# Fitting an antibody to an AlpA family protein

The surface this antibody Fv covers spans two helical stretches and the loop and strand residues beside them, mixing arginines and lysines with exposed nonpolar side chains. It belongs to an AlpA family phage regulatory protein from Yersiniaceae. Nothing here is measured: structures and binding effects alike are computed predictions.

Target: MRHENTTHGSLPAAGFVRQKALMPCLPFSPATLWRRVSAGTFPKPVKISTRITAWKVDEIWEWIESQQHH

Starting design: VH: EVQLVQSGAEVKKPGSSVKVSCKASGYISTHSLNSWVRQAPGQGLEWMGVIDLSDGYTNYAQKFQGRVTITADESTSTAYMELSSLRSEDTAVYYCARWILFDLILEIYWGQGTLVTVSS VL: NFMLTQPHSVSESPGKTVTISCTRSSGSFKFNPAQWYQQRPGSAPTTVIYENDKRASGVPDRFSGSIDSSSNSASLTISGLKTEDEADYYCQSADSPNIYFVFGGGTKLTVL

The predicted pose of the binder on its target:
């Protein structure tokens, strides 16, 4: 068992995640999410179609790992 | 296109305060950051702080903590920076830089600068 | 906090290529990307590169940005140098978890 389902929530190992499913996996608010995206301190999502914006899950995992180093 | 217009030059005495404004025209956004940066004569760019216009989140450089206050009026797309207890070394050009994320494209605009001269 | 270190000055001839470095003392540019700003004498800064390697609107394609994880550095490369490229260039990056920006000391580019 790699991790308890705490900071990651139900984040899948691969694929894409939309904001609604992503937020429970993060320790901050939607306002903070978009502030960090705007400042470049959180992965930017991609447009899968004109109506679908999602994050690449592998980039979220890489970001999480980067926050655990000093 | 977005333009940032800053308030005019100011001459101040030591110990006083200055408040500089930075207004964006042709644009309204819920996801924009305003960064304040100053440049003393012959020196480089020095970051002072940031505000998120959408919710008033702020963060300040440690050097200015306690002397700088950054505020915003989202309805007019205007950010303000107030620096108190002015000294001669605060003589500088003060710039705003606005970080605007529109349709996942980031654009960073700069104001024209505001010269603040602190002298007795 | 962290520091960004740039050379004080660089020079090169018209038509040639110059690279300006920006070394980050801690953290990485992968998750705190570099921005590059140009400042001509007497003028406000303008944005050249954002998010490590993306050109701002209106910036010629002879300007490019890159990062190197092994040296923890960002680079601004200007090919086909023109005399109008003579300016000061600043790198900038952020820290986490709060929004905290840091500027490099700036590099004076002379086109001789």
């Amino acid at each position: 068992m790699r991790h308890e389902n705490t900071t990651h929530g139900s984040l899948p190992a691969a694929g894409f995640v939309r904001q609604k499913a992503l937020m429970p996996c993060l320790p901050f608010s939607p306002a903070t999410l978009w502030r960090r995206v705007s400042a470049g301190t959180f992965p930017k999502p991609v447009k899968i179609s004109t109506r679908i914006t999602a994050w690449k899950v592998d980039e979220i995992w890489e970001w999480i790992e980067s926050q655990q180093h000093h | 296109e977005v333009q940032l217009v800053q308030s005019g030059a100011e001459v101040k005495k030591p110990g006083s305060s200055v408040k500089v404004s930075c207004k964006a025209s042709g644009y309204i956004s819920t996801h924009s950051l305003n960064s304040w940066v100053r440049q003393a004569p012959g020196q480089g760019l020095e970051w002072m702080g940031v505000i998120d216009l959408s919710d008033g989140y702020t963060n300040y450089a440690q050097k200015f903590q306690g002397r700088v206050t950054i505020t915003a009026d989202e309805s007019t797309s205007t950010a303000y920076m107030e620096l108190s207890s002015l000294r001669s070394e605060d003589t500088a050009v003060y710039y705003c830089a606005r970080w605007i994320l529109f349709d996942l494209i980031l654009e960073i605009y700069w104001g024209q600068g505001t010269l603040v001269t602190v002298s007795s | 906090n962290f520091m960004l270190t740039q050379p004080h000055s660089v020079s090169e001839s018209p038509g040639k290529t110059v690279t300006i470095s920006c070394t980050r003392s801690s953290g990485s540019f992968k998750f705190n990307p570099a921005q590059w700003y140009q400042q001509r004498p007497g003028s406000a800064p303008t944005t050249v590169i954002y998010e490590n390697d993306k050109r701002a609107s209106g910036v010629p394609d002879r300007f490019s940005g890159s990062i190197d994880s092994s040296s923890n550095s960002a680079s601004l490369t200007i090919s086909g140098l023109k005399t109008e490229d003579e300016a000061d260039y600043y790198c900038q990056s952020a820290d986490s978890p709060n929004i905290y920006f840091v500027f490099g000391g700036g590099t004076k580019l002379t086109v001789l």

H: and L: mark the binder's heavy and light chains, and unprefixed residues are the target's. Numbering is sequential along each chain. Each trial is compared with the working design, the best so far.

## Around the Ser38 helix and Thr41 loop

What does L:F29I do, given that L:Phe29 in CDR-L1 has no lasting target contact? The prediction is about level, and the substitution is dropped. Isoleucine does not engage the target either.

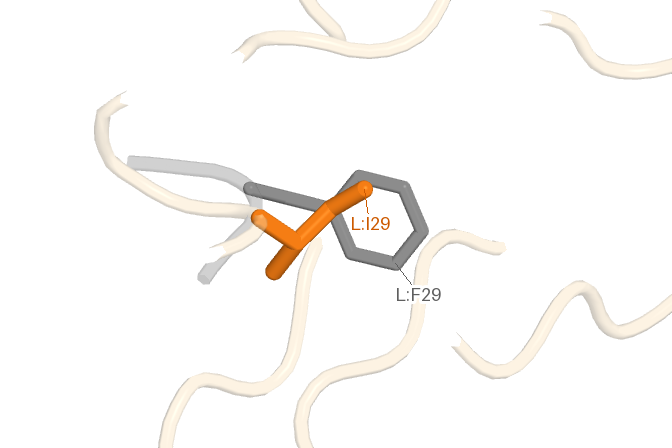
L:F29I, old side chain gray and new orange, with no target residue (blue in other close-ups) near enough to draw. These views use one predicted model apiece and draw its polar contacts as dashes; the discussion ignores those that don't recur across predictions.

How does H:L106N fare in CDR-H3, where leucine grazes Ser38 and Lys44? Expected affinity hardly moves, so leucine stays. Asparagine is similarly peripheral, while Ser38 trades contact with H:Leu101 for a hydrogen bond to H:His31, perhaps an even exchange.

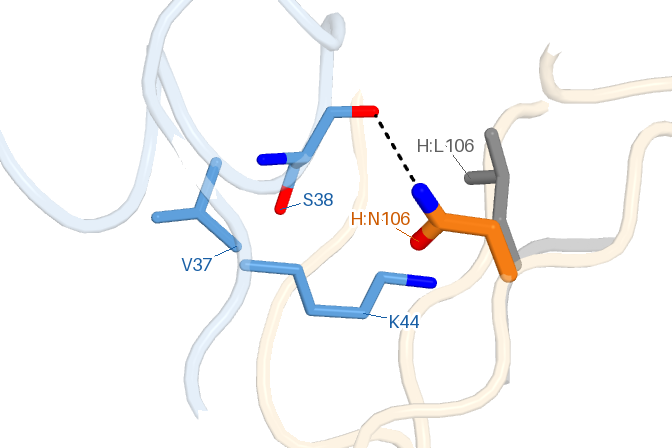
H:L106N beside Val37, Ser38 and Lys44.

What about H:L101Q + L:S96Y + L:P97Y? H:Leu101 rests against Trp34 and Ser38, L:Ser96 skims Thr41 and Gln67, and L:Pro97 makes a backbone hydrogen bond to Arg36. The combination comes out behind in the prediction and is dropped. Both tyrosines make backbone hydrogen bonds to Arg36, but H:Gln101 and H:Leu104 lose their packing against Trp34. Uncovering that ring may be costly, though the substitutions' effects are not separated here.

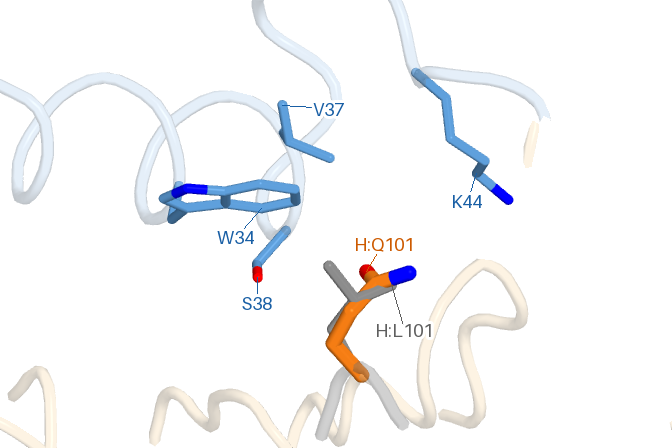
H:L101Q with Trp34, Val37, Ser38 and Lys44.

Does L:D95T matter, where the CDR-L3 aspartate just reaches Thr41? Predicted affinity is essentially unchanged, and aspartate remains. Threonine makes the same faint contact, suggesting the charge contributes little.

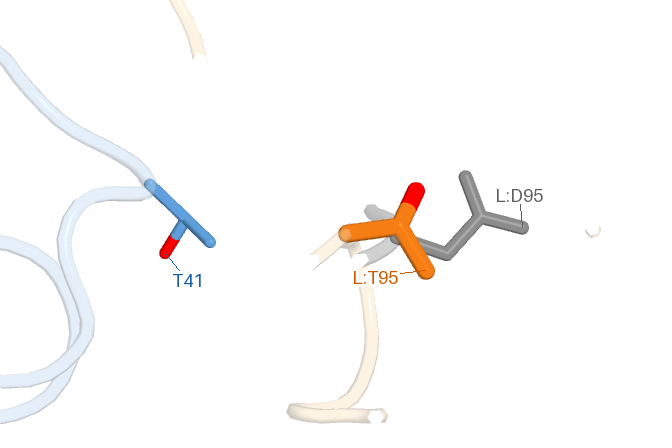
L:D95T next to Thr41.

What follows from L:N32Y, replacing a CDR-L1 asparagine that brushes Gly40 and Thr41? It is expected to enhance affinity and joins the working design. Tyrosine lies against Thr41 and hydrogen bonds to Gln67, while H:Leu104 gains contact with Thr53 and L:Ser96 with Thr41. The ring probably bridges a gap that asparagine is too short to fill.

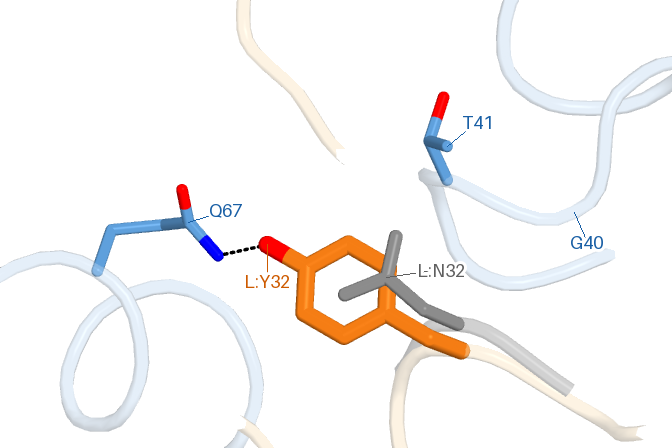
L:N32Y with Gly40, Thr41 and Gln67.

## Arg35, Ala39 and Gly40

How does L:I99V affect the spot where isoleucine meets Arg35 and Ala39? The prediction is a near tie, so isoleucine stays. Valine keeps those contacts, implying that the extra carbon is dispensable.

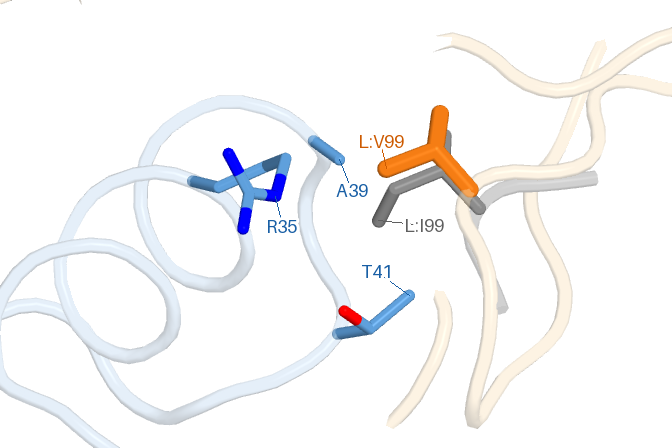
L:I99V near Arg35, Ala39 and Thr41.

What happens with H:D52E + H:D55S + H:L106E? Both CDR-H2 aspartates form salt bridges with Arg35, while H:Leu106 lightly touches Ser38 and Lys44. This set is expected to reduce affinity sharply and is discarded. H:Glu52 keeps its bridge and H:Glu106 meets Ser38, but H:Ser55 cannot pair charges with Arg35. H:His31, H:Leu33 and H:Trp99 also lose contact with Trp34, Arg35 and Ala39, respectively. A looser hold on this helix is the likely cause, with no single substitution identifiable as responsible.

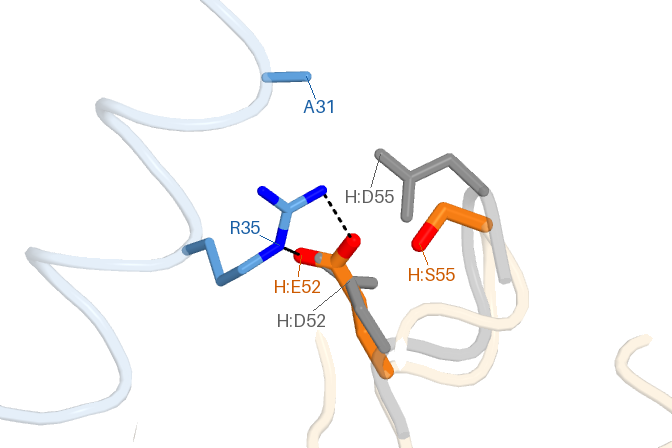
H:D52E + H:D55S beside Ala31 and Arg35.

Where does H:W99F + L:P33K + L:A56P lead? H:Trp99 sits against Ala39, L:Pro33 sits against Gly40, and L:Ala56 has no stable target contact. The variant comes out far ahead in the prediction, and all three substitutions carry forward. L:Lys33 still meets Gly40 and adds a hydrogen bond between their backbones. H:Phe99 gives up Ala39 and only grazes Ser38, against which H:Leu106 now settles. Proline lacks a backbone NH, so replacing it plausibly permits the new bond, although the smaller ring of H:Phe99 could also contribute.

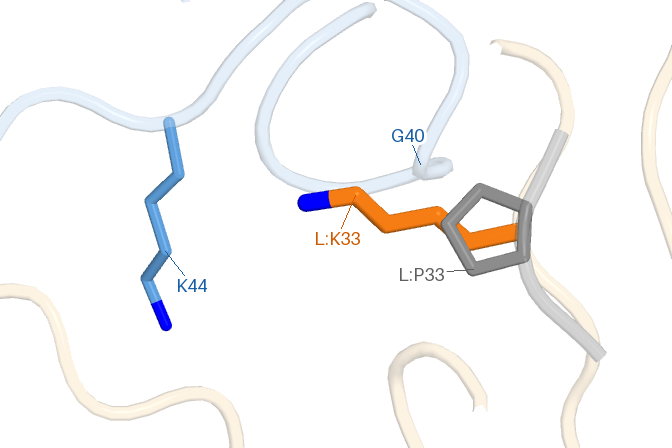
L:P33K with Gly40 and Lys44.

## The rim and its surroundings

What does L:S96A change, now that serine only skirts Arg36 and Gln67? Very little in the prediction, and serine is retained. Alanine nestles against Thr41 without evident benefit, and the hydroxyl seems unnecessary.

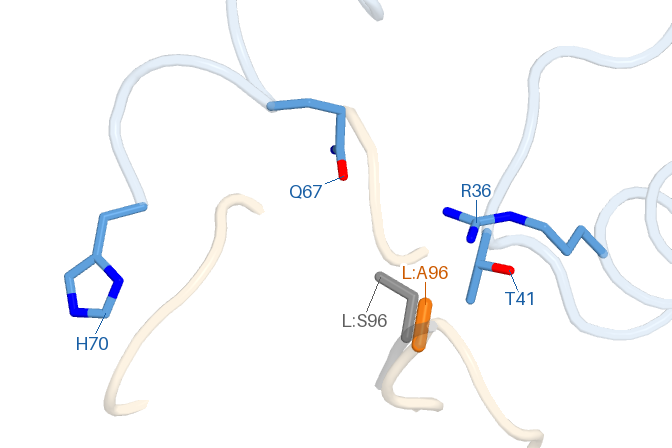
L:S96A among Arg36, Thr41, Gln67 and His70.

What if L:P56A reverses the CDR-L2 substitution, whose proline has no steady partner on the target? Expected affinity holds, and the working design keeps proline. Alanine is equally uninvolved, which points to H:W99F, L:P33K or both as the source of the earlier gain.

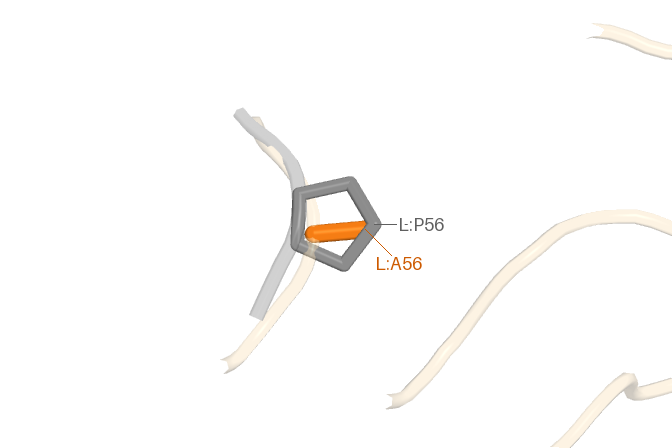
L:P56A, with no target residue close enough to draw.

Does H:I28T register, at a CDR-H1 isoleucine lacking persistent target contact? The two designs come out about even, so isoleucine stays. Threonine also remains off the interface, presumably explaining the tie.

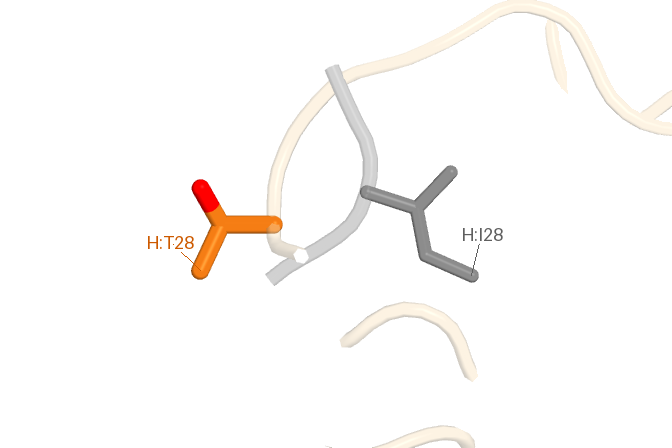
H:I28T, with no target residue within drawing distance.

## From Lys47 to the Trp63 helix

How does H:D52K + H:D103R + H:L104Y fare? The aspartates form salt bridges with Arg35 and Lys47, respectively. H:Leu104 lies among Trp34, Pro45, Val46 and Thr53, with a backbone hydrogen bond to Lys44. The variant falls far behind in the prediction and is dropped. It cannot be placed reliably on the target, so its contacts are unknown. Repulsion between positive charges is a reasonable suspect, as is crowding by tyrosine.

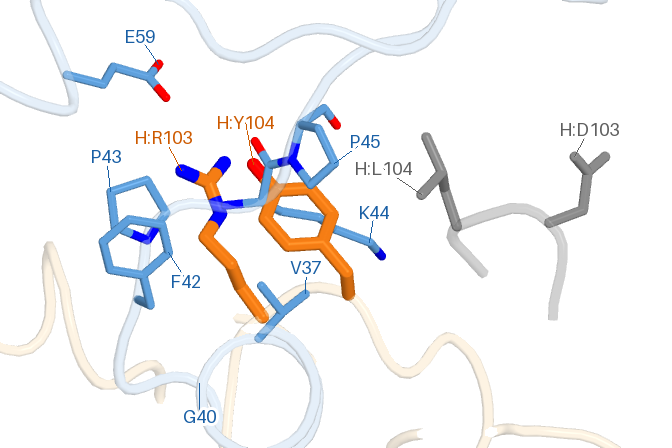
H:L104Y + H:D103R laid onto the earlier design's pose, near target residues including Val37, Lys44 and Pro45.

What comes of L:F31W, where phenylalanine leans on Glu62, Trp63 and Ser66? Modelled affinity is much the same, and phenylalanine stays. Tryptophan keeps these neighbours and extends to Pro43 and Glu59, so wider contact alone does not predict a gain.

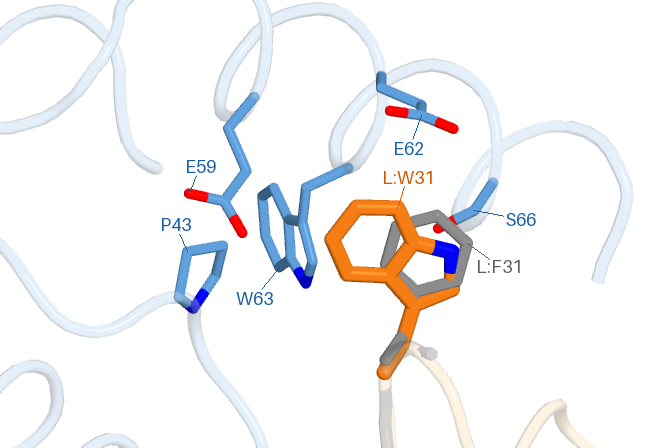
L:F31W with Pro43, Glu59, Glu62, Trp63 and Ser66.

## CDR-L3 and Arg36

What does L:S96Y do alone, replacing the serine at the fringe of Arg36 and Gln67? It is expected to reduce affinity greatly and is not kept. Tyrosine presses against Arg36. Since alanine is tolerated, bulk is a likelier problem than losing serine, and it may also have burdened the earlier combination containing this substitution.

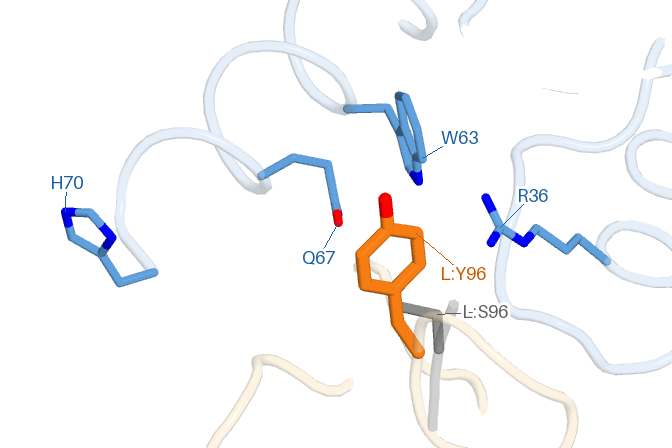
L:S96Y among Arg36, Trp63, Gln67 and His70.

How do H:E107S + L:S96A + L:I99V behave together? H:Glu107 has no regular target contact, L:Ser96 brushes Arg36 and Gln67, and L:Ile99 meets Arg35 and Ala39. The prediction scarcely shifts, and none is adopted. H:Ser107 stays uninvolved, while alanine and valine repeat the contacts of their separate trials, consistent with three mild changes.

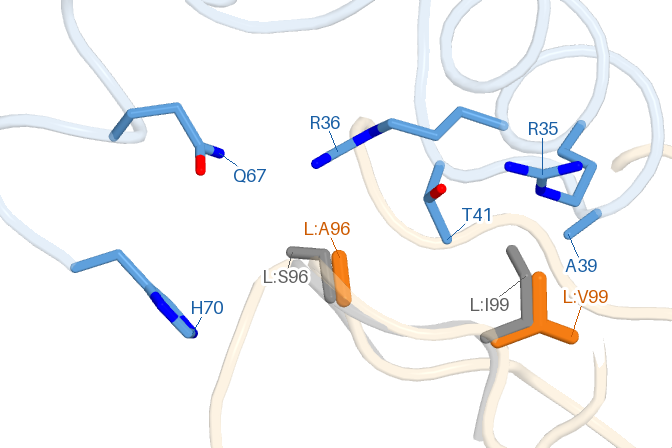
L:I99V + L:S96A near target residues including Arg35, Arg36, Ala39 and Thr41.

What is the effect of L:P97E, with proline now only grazing Arg36? No clear change in affinity is expected, so proline remains. L:Ser96 gains a backbone hydrogen bond to Arg36, but glutamate forms no salt bridge, which may be why its charge adds nothing.

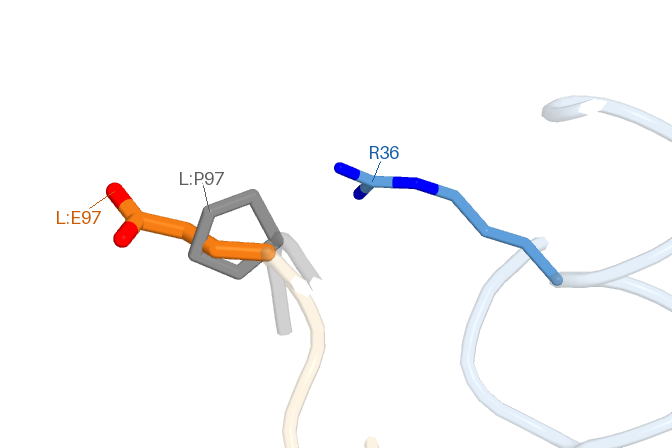
L:P97E beside Arg36.

## The Trp34 and Trp63 patches

What does H:L104K do where leucine contacts Trp34, Pro45, Val46 and Thr53? It comes out behind in the prediction, and leucine stays. Lysine preserves the backbone bond to Lys44 and contact with Pro45 and Thr53, but exchanges Trp34 and Val46 for Lys47. It probably sacrifices nonpolar packing while bringing like charges together.

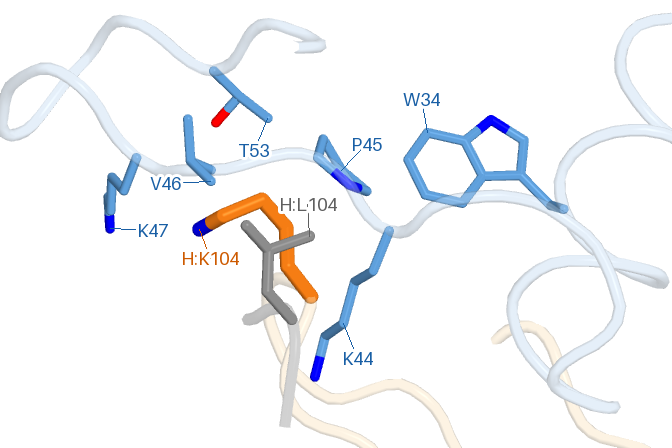
H:L104K with Trp34, Lys44, Pro45, Val46, Lys47 and Thr53.

How does L:F31H compare, at the phenylalanine touching Glu62, Trp63 and Ser66? It draws roughly level in the prediction and is not adopted. Histidine keeps Glu62 and Ser66 but loses Trp63, suggesting that this contact is optional.

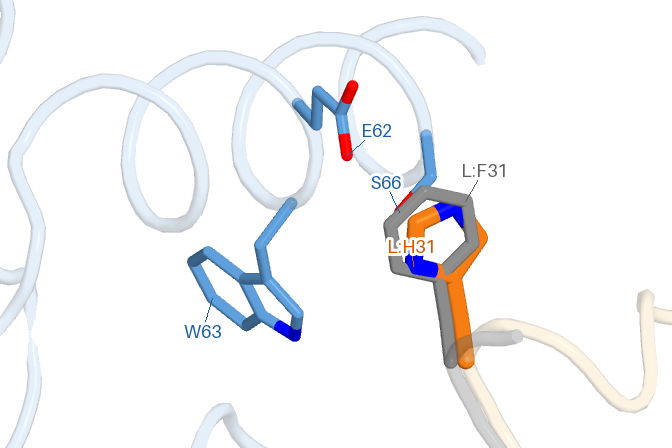
L:F31H with Glu62, Trp63 and Ser66.

## The whole interface

The best design carries H:W99F + L:N32Y + L:P33K + L:A56P and comes out far ahead of the start in the prediction. In its confidently modelled interface, L:Tyr32 still lies against Thr41, though its hydrogen bond now goes to His70.

Final design: VH: EVQLVQSGAEVKKPGSSVKVSCKASGYISTHSLNSWVRQAPGQGLEWMGVIDLSDGYTNYAQKFQGRVTITADESTSTAYMELSSLRSEDTAVYYCARFILFDLILEIYWGQGTLVTVSS VL: NFMLTQPHSVSESPGKTVTISCTRSSGSFKFYKAQWYQQRPGSAPTTVIYENDKRPSGVPDRFSGSIDSSSNSASLTISGLKTEDEADYYCQSADSPNIYFVFGGGTKLTVL

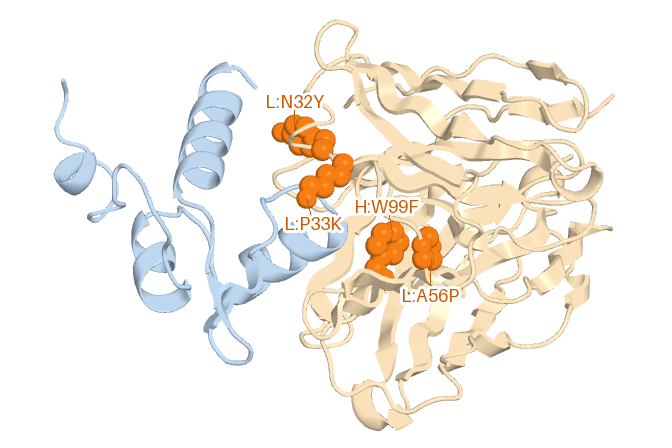
The final complex, target pale blue and binder pale orange, with side chains that differ from the start as orange spheres.

The predictions favor complementary charges: H:Asp52 and H:Asp55 at Arg35, and H:Asp103 at Lys47, although these positions change only in combinations. L:Glu51 pairs with Lys44 and L:Lys30 with Glu62, both untested. Near Trp34 the preference is for nonpolar side chains, most clearly H:Leu104 and possibly H:Leu101.

At the Gly40 and Thr41 loop, the predictions favor L:Tyr32 and, apparently, a backbone free to hydrogen bond at L:Lys33, a change seen only alongside H:Phe99. L:Phe31 tolerates larger and smaller rings, whereas L:Ser96 is best kept small. The changes to avoid, by these predictions, are tyrosine at that serine, lysine in place of H:Leu104, and combinations that remove or reverse the acids facing Arg35 and Lys47.